Antibody Fv mutations against a Bacillaceae ABC transporter

A lysine ringed by three antibody glutamates was the most distinctive residue of the site. It lay at the end of a helix in the target, an ABC transporter from Bacillaceae, of which the sequence below may be a single domain. Every structure and every effect on binding described here was computed, not measured.

Target sequence: MKPLHEVFHNWQEKLDQDEWYFGHFFEEITTSMTSEEAFQYIPVVIQELVKLRNGFLIGEMVDFLHAVYEVANTTEIHPVLIQEKENLEGIIRKFWDEYSQQAFSEFKKSLRWK

Starting Fv: VH: QVQLVQSGAEVKKPGASVKVSCKASGYTFTDYLIEWVRQAPRQGLEWMGEIDPNFGETRLNQKFKDRVTMTRDTSTSTVYMELSSLRSEDTAVYYCAREQPPVYFGYWGQGTLVTVSS VL: DIVMTQTPLSLSVTPGQPASISCRSSQSFLDDDIPIYVYWYLHKPGQPPQLLIYETSNRFSGVPDRFSGSGSGTDFTLKISRVEAEDVGVYYCMQFYGQLATFGGGTKVEIK

Backbone model:
């Protein structure tokens, strides 16, 4: 399985050449996962998400987190989400855009997470 | 231990430019944003903008956008803030600060006094 | 866009007595999912600013427990339960929303 942080390497050039770049990269990761593997992968996604400084990338990674949660097939709130909630809200607030905020709102609703 | 050490005080004439440096140590330079904040005499703190040292990207307060350039040199772990077309109103102490993810400014440089006088 | 208004502008306090500083945001971006957070800084004479409180109510590392922050919506408060001589300086609230940091005008705290 590719390291998740590799998705960001030259991402603008890759996206310019393939408008589906992020979808293709993320789908390669999720297609091979069992539900248990997906739930255990949530901390890896959060580790990368809290480092982001770009609203578009934050939105993409939140959507990926949501997709990983769909594979996990649960509404259980992973402990890492509780630990990092203030940081997640902070980066979305600081790097606010419509996409990242909408993605995060939809993700929280899917888990009934307040 | 995290340190930000700034260049020394400067005296400039109106219309000139000034370039203030901020050398970082005690952490991985490219992992954290650097903020610039100034304070004019008898006035409050004013945020000027920030730079991402990893990619060189900047986000600037609109008030300064046409006059401020921020750059970095990763080989020396140093950021620079250049303010052009100086006026007497630009007389201030200029600070760099490291942004603690995601938002707060936890570590500050010692400040650089820039005096603009004819 | 957002103006942060601090009151009072200055405060003269007898040592050992409490102090309270208010900060009000000119806009309420009440996002039901993401609350507004405020950050408090102290600027002592001859020193750079120092962070006291982050995310409205959390003390930064090394900040004494006599400092506390609270608030929600547009109204935020910094309290000092017992003012000491070392607490003299100008206190600033800050917010960082929509890629713009905005400081309040400052509150000067002096010892009587």
């Amino acid at each position: 399985m590719k390291p998740l942080h590799e998705v960001f390497h030259n991402w603008q050039e890759k996206l310019d050449q393939d408008e589906w770049y992020f979808g293709h990269f993320f789908e390669e990761i999720t297609t091979s996962m069992t539900s248990e593997e997906a739930f255990q992968y949530i901390p890896v996604v959060i580790q990368e998400l809290v480092k982001l400084r770009n609203g578009f990338l934050i939105g993409e990674m939140v959507d990926f987190l949501h997709a990983v949660y769909e594979v996990a097939n649960t509404t259980e709130i992973h402990p890492v989400l509780i630990q990092e909630k203030e940081n997640l809200e902070g980066i979305i607030r600081k790097f606010w855009d419509e996409y990242s905020q909408q993605a995060f709102s939809e993700f929280k609703k899917s888990l009934r997470w307040k | 231990q995290v340190q930000l050490v700034q260049s020394g005080a400067e005296v400039k004439k109106p219309g000139a430019s000034v370039k203030v440096s901020c050398k970082a140590s005690g952490y991985t330079f490219t992992d954290y944003l650097i903020e610039w904040v100034r304070q004019a005499p008898r006035q409050g703190l004013e945020w000027m903008g920030e730079i991402d040292p990893n990619f060189g990207e900047t986000r600037l307060n609109q008030k300064f956008k046409d006059r401020v350039t921020m750059t970095r040199d990763t080989s020396t772990s140093t950021v620079y803030m250049e303010l052009s077309s100086l006026r007497s109103e630009d007389t201030a102490v200029y600070y760099c600060a490291r942004e603690q993810p995601p938002v707060y400014f936890g570590y500050w440089g010692q400040g650089t006094l820039v005096t603009v006088s004819s | 866009d957002i103006v942060m208004t601090q009151t009072p502008l200055s405060l003269s306090v007898t040592p050992g007595q409490p102090a309270s500083i208010s900060c009000r945001s000119s806009q309420s971006f009440l996002d039901d999912d993401i609350p507004i957070y405020v950050y408090w800084y102290l600027h002592k004479p001859g020193q750079p600013p120092q962070l006291l409180i982050y995310e409205t109510s959390n003390r930064f590392s090394g900040v004494p427990d006599r400092f506390s922050g609270s608030g929600s919506g547009t109204d935020f408060t910094l309290k000092i339960s017992r003012v000491e001589a070392e607490d003299v300086g100008v206190y600033y609230c800050m917010q960082f929303y929509g890629q713009l940091a905005t400081f309040g005008g400052g509150t000067k705290v002096e010892i009587k």

Heavy-chain residues carry the prefix H:, light-chain residues L:, and target residues none. Numbering runs sequentially along each chain and follows no antibody scheme.

In the starting model, Lys94 formed salt bridges with H:Glu35, H:Glu50 and H:Glu99, while H:Val103 and L:Phe96 lay against it. Its neighbor Arg93 was held by CDR-L1 and CDR-L3. The heavy chain also reached Arg53 in a target loop, and CDR-L1 extended along the helix bearing Gln101, Phe104, Ser105 and Lys108.

Round 1. L:Tyr97→Phe, in CDR-L3, was computed to be favorable and entered the working design. Both rings rested against Arg93 and Trp96, so the hydroxyl appeared dispensable. In CDR-L1, L:Pro35 gained contact with Glu89 and L:Ile36 with Arg93, suggesting that this loop settled closer to the helix.

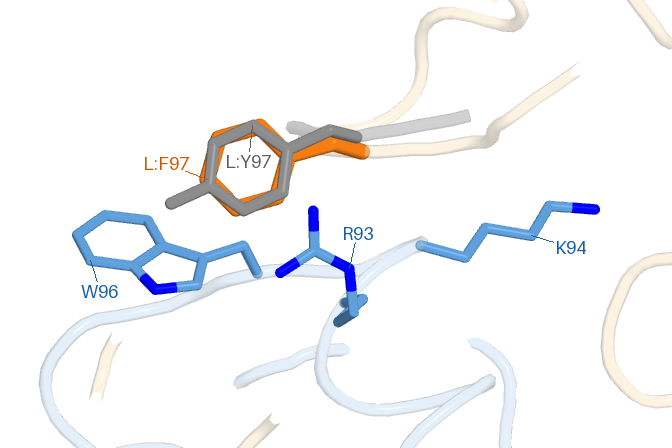
L:Tyr97→Phe beside Arg93, Lys94 and Trp96, with the old side chain gray, the new one orange and target residues blue. Each close-up shows one of several predicted models, with close polar atoms joined by dashes; a bond that most other predictions lack is treated as absent in the text.

Round 2. With H:Pro102→Tyr and H:Val103→Trp in CDR-H3, predicted affinity decreased sharply. The proline had fitted against Asn87, Gly90 and Ile91, and the valine against Gly90 and Lys94. The variant could not be placed reliably. Two large aromatics may have overfilled a space where the loop already ran close to the helix.

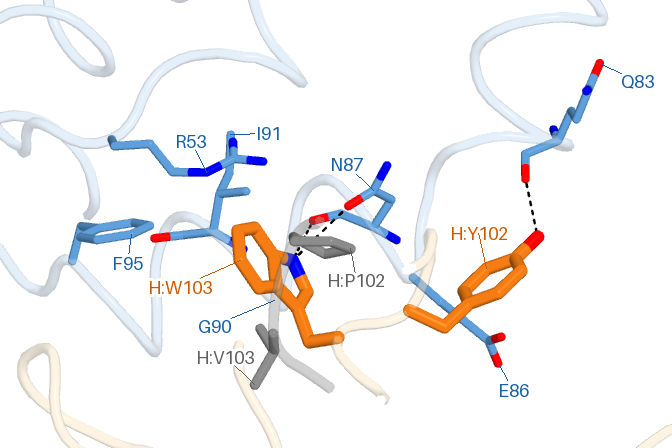
H:Pro102→Tyr and H:Val103→Trp, with target residues including Asn87, Gly90 and Ile91.

Round 3. H:Glu50→Met with H:Pro102→Leu came out behind in the prediction. No dependable binding geometry emerged, but methionine could not have kept the CDR-H2 salt bridge to Lys94, and leucine lacked proline's constraint on the backbone. Either change could have been responsible.

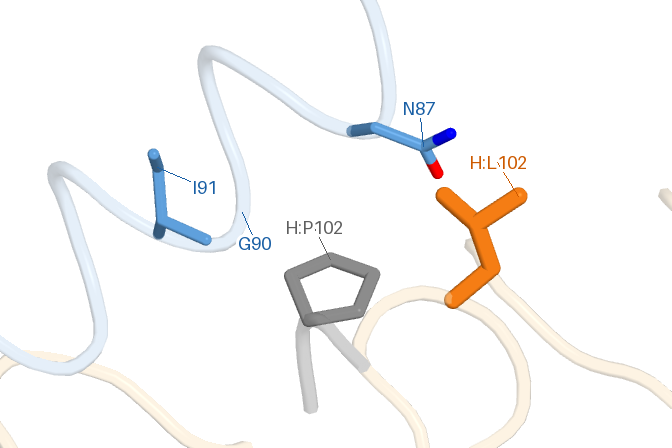
H:Pro102→Leu near Asn87, Gly90 and Ile91, with the variant laid onto the earlier design's pose.

Round 4. The variant carrying H:Glu50→Val and L:Phe96→Tyr was predicted to bind far more weakly. Both original residues had touched Lys94, one through charge and the other through packing. The new contacts were uncertain, though removing a carboxylate while adding a hydroxyl plausibly disturbed the lysine's pocket from two sides.

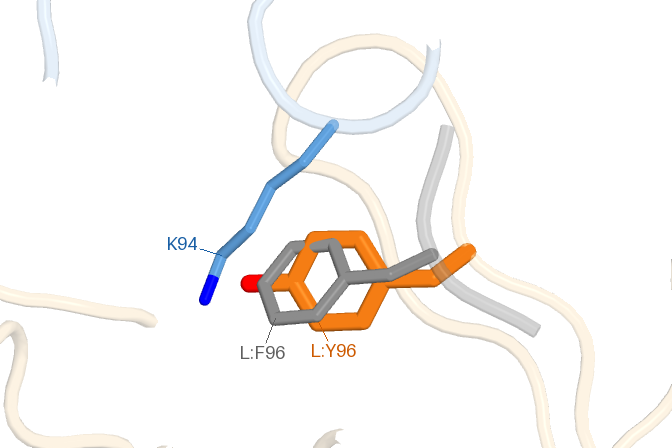
L:Phe96→Tyr next to Lys94.

Round 5. H:Val103→Gly plus H:Gly106→Ala, both in CDR-H3, was computed to be unfavorable. The complex was not modelled with confidence. Glycine removed the side chain that had covered Gly90 and Lys94, a likely cost. H:Gly106 had made no lasting target contact, but alanine there might have altered the loop's shape.

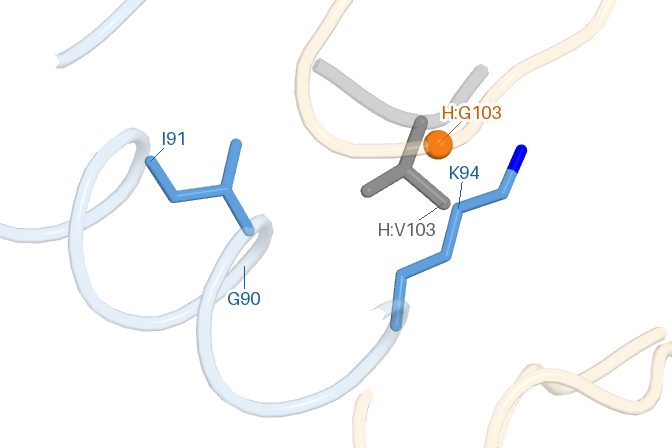
H:Val103→Gly with Gly90, Ile91 and Lys94.

Round 6. L:Phe97→Asn alone decreased predicted affinity greatly and left the binding mode unresolved. Tyrosine and phenylalanine had each offered Arg93 and Trp96 a broad ring, suited to the flat surfaces of arginine and tryptophan. A small polar amide probably could not replace it.

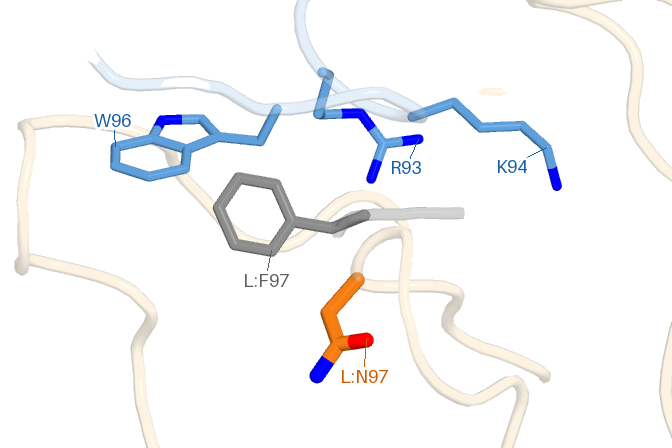
L:Phe97→Asn with Arg93, Lys94 and Trp96.

Round 7. L:Tyr37→Asn in CDR-L1 and L:Gln95→Thr in CDR-L3 together came out behind in the prediction. The tyrosine had lain against Glu86 and Glu89 and hydrogen-bonded to the latter, whereas asparagine touched Arg93. Threonine gave up the glutamine's faint contact with Arg93. Heavy-chain packing also shifted, and a backbone hydrogen bond between L:Asp33 and Lys108 disappeared. The lost hydrogen bonds may have outweighed the new packing.

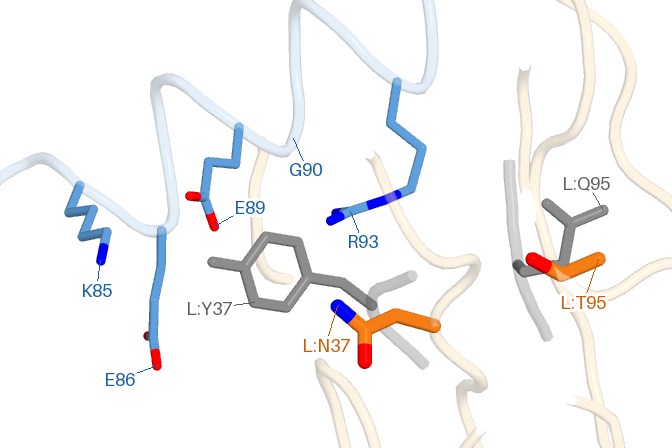
L:Tyr37→Asn and L:Gln95→Thr, with target residues including Glu86, Glu89 and Arg93.

Round 8. Combining L:Phe97→Gln with L:Gln99→Tyr was computed to be strongly unfavorable. L:Gln99 had leaned on Phe95 and shared a main-chain hydrogen bond with Lys94, but no trustworthy model showed what replaced these contacts. Given round 6, losing the ring of L:Phe97 could have been enough, so the tyrosine's own effect remained open.

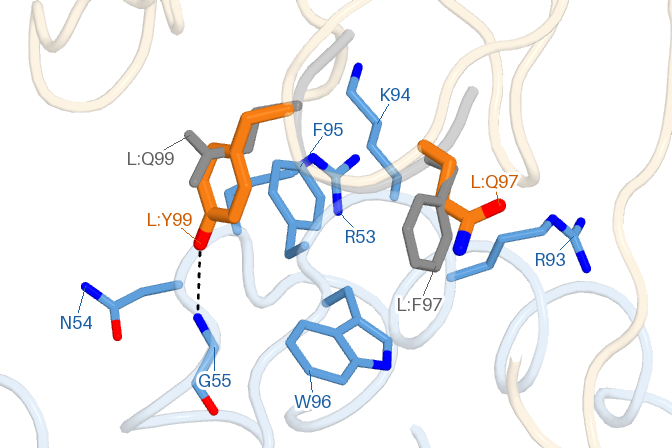
L:Phe97→Gln and L:Gln99→Tyr near Gly55 and the stretch from Arg93 to Trp96.

Round 9. H:Val103→Ser with L:Gly98→Trp gave a variant predicted to bind much more weakly. The glycine's backbone had hydrogen-bonded to those of Arg93 and Lys94. Although the new arrangement was uncertain, tryptophan may have crowded this close approach, and serine would have offered Gly90 and Lys94 less nonpolar surface than valine.

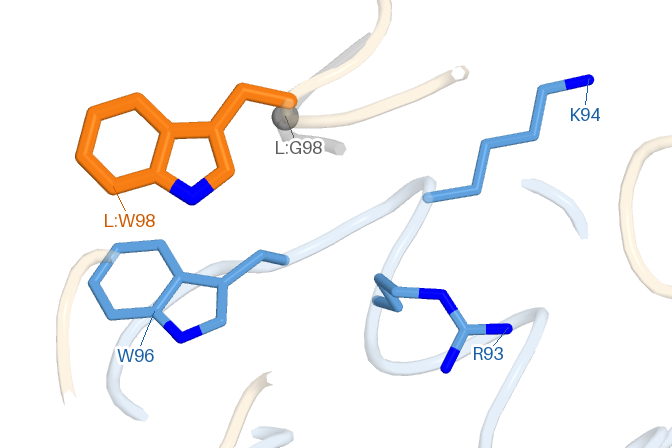
L:Gly98→Trp beside Arg93, Lys94 and Trp96.

Round 10. L:Ile36→Met, in CDR-L1, left predicted affinity essentially unchanged. Isoleucine had pressed against Arg93 and methionine only grazed it, suggesting that this contact contributed little. The working design still carried only the round 1 mutation.

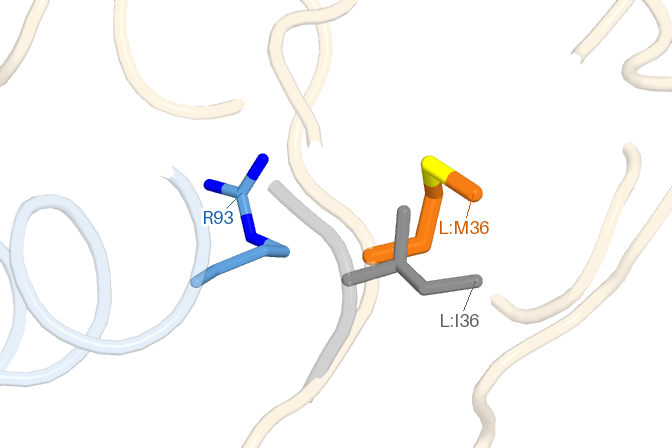
L:Ile36→Met next to Arg93.

Round 11. H:Leu33→His in CDR-H1 with L:Gln99→Tyr came out ahead in the prediction, and both joined the working design. Histidine lay against Arg53 as leucine had. Tyrosine preserved the Lys94 backbone bond and the Phe95 contact while adding a hydrogen bond to the backbone of Gly55. Elsewhere, H:Arg59 left Phe95, and contact with Ile91 passed from H:Pro102 to H:Val103. Tyrosine's longer reach was a plausible benefit, although the two mutations were not tested separately.

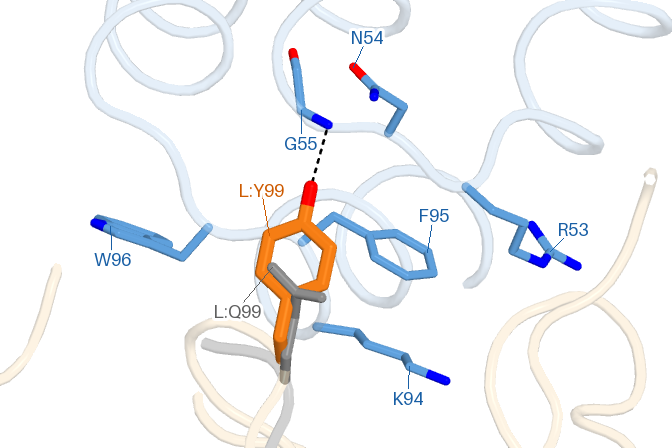
L:Gln99→Tyr, with target residues including Gly55, Lys94 and Phe95.

Round 12. After L:Tyr37→Val and L:Phe96→His, predicted affinity decreased steeply, and the pair was dropped. No convincing complex was obtained. Valine could not reproduce the hydrogen bond to Glu89, and histidine put a smaller, more polar ring where phenylalanine had flanked Lys94. Either might have mattered.

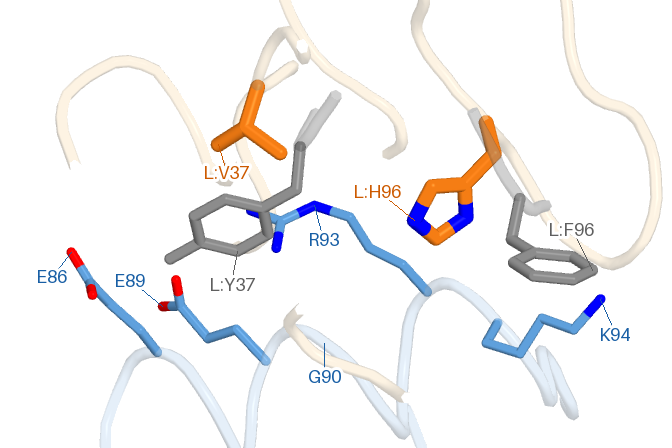
L:Tyr37→Val and L:Phe96→His near Glu86, Glu89, Arg93 and Lys94.

Round 13. The reversion H:His33→Leu, together with L:Gly98→Asn, increased predicted affinity, and both were carried forward. Leucine again met Arg53. Asparagine retained glycine's two backbone bonds and added contact with Trp96, perhaps filling spare room without crowding. H:Arg59 gained a hydrogen bond to the Arg53 backbone, and Ile91 contact returned to H:Pro102. Meanwhile, H:Glu99 lost its bridge to Lys94 and H:Pro101 loosened from Arg53, so no single contact clearly explained the gain.

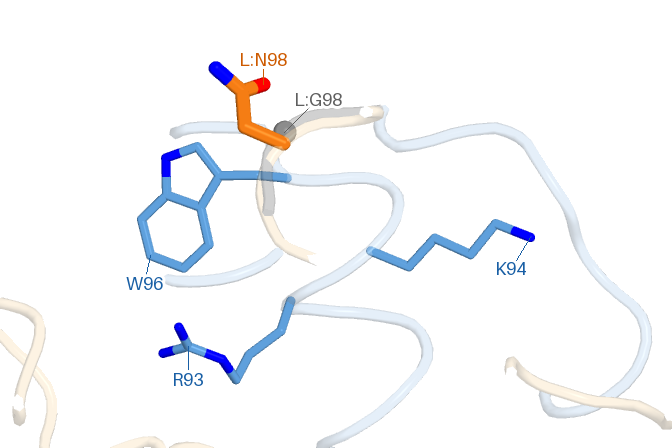
L:Gly98→Asn with Arg93, Lys94 and Trp96.

Round 14. With H:Pro101→Gln in CDR-H3 and L:Tyr37→Val, the Fv was predicted to bind more tightly and became the working design. Proline had only brushed Arg53, whereas glutamine rested on Asn87. Valine exchanged the tyrosine's Glu86 and Glu89 contacts for packing against Arg93, which also gained a salt bridge to L:Glu55 and a hydrogen bond to the L:Pro35 backbone. H:Glu99 switched its bridge from Arg53 to Lys94, H:Arg59 lost its bond to Arg53, and L:Pro35 left Glu89. Fuller engagement of Arg93 and Lys94 may have repaid these losses. Valine's acceptance here pointed toward L:Phe96→His as the liability in round 12, though the backgrounds differed.

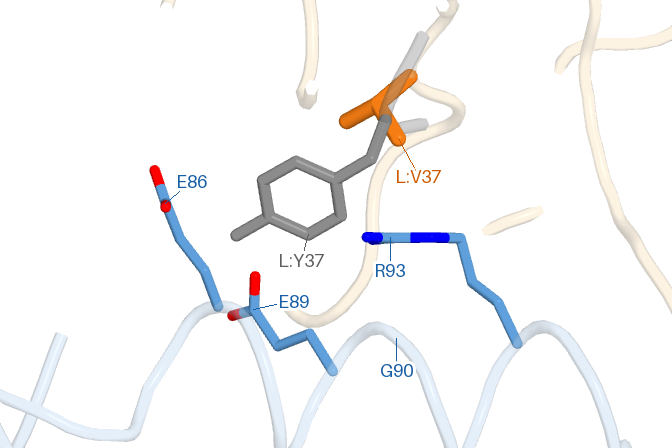
L:Tyr37→Val with Glu86, Glu89, Gly90 and Arg93.

The round 14 design was the best overall and came out far ahead of the start in the prediction. It carried H:Pro101→Gln, L:Tyr37→Val, L:Tyr97→Phe, L:Gly98→Asn and L:Gln99→Tyr. Its interface was modelled confidently, although the Gly55 hydrogen bond from round 11 was no longer evident.

Final Fv: VH: QVQLVQSGAEVKKPGASVKVSCKASGYTFTDYLIEWVRQAPRQGLEWMGEIDPNFGETRLNQKFKDRVTMTRDTSTSTVYMELSSLRSEDTAVYYCAREQQPVYFGYWGQGTLVTVSS VL: DIVMTQTPLSLSVTPGQPASISCRSSQSFLDDDIPIVVYWYLHKPGQPPQLLIYETSNRFSGVPDRFSGSGSGTDFTLKISRVEAEDVGVYYCMQFFNYLATFGGGTKVEIK

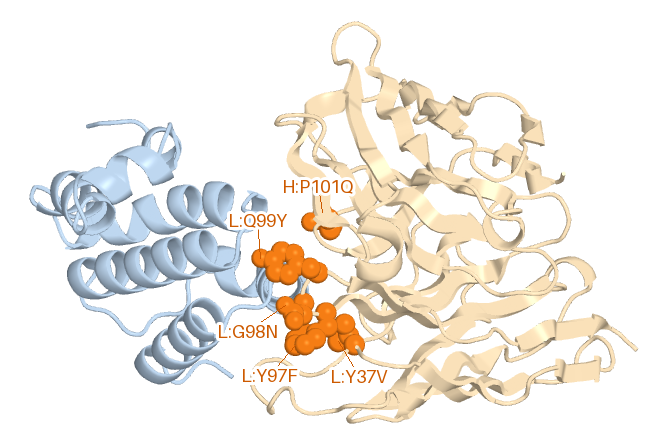
The whole final complex, with the target pale blue, the binder pale orange and side chains that differ from the start as orange spheres.

The predictions favored a binder built around Arg93 and Lys94. Lys94 was best served by carboxylates at H:Glu35, H:Glu50 and H:Glu99, with nonpolar walls from H:Val103 and L:Phe96. Arg93 suited an aromatic ring at L:Phe97, shared with Trp96, and an acidic partner at L:Glu55. The favored CDR-L3 kept its backbone hydrogen bonds while L:Asn98 and L:Tyr99 covered Trp96 and Phe95. Those two residues, like L:Val37 and H:Gln101, gained only as members of mutation pairs.

The clearest thing to avoid was a small polar replacement for L:Phe97. On the less direct evidence of paired mutations, the predictions also disfavored removing the charge of H:Glu50, making L:Phe96 more polar, shrinking H:Val103, or putting bulky side chains in place of H:Pro102, H:Val103 or L:Gly98.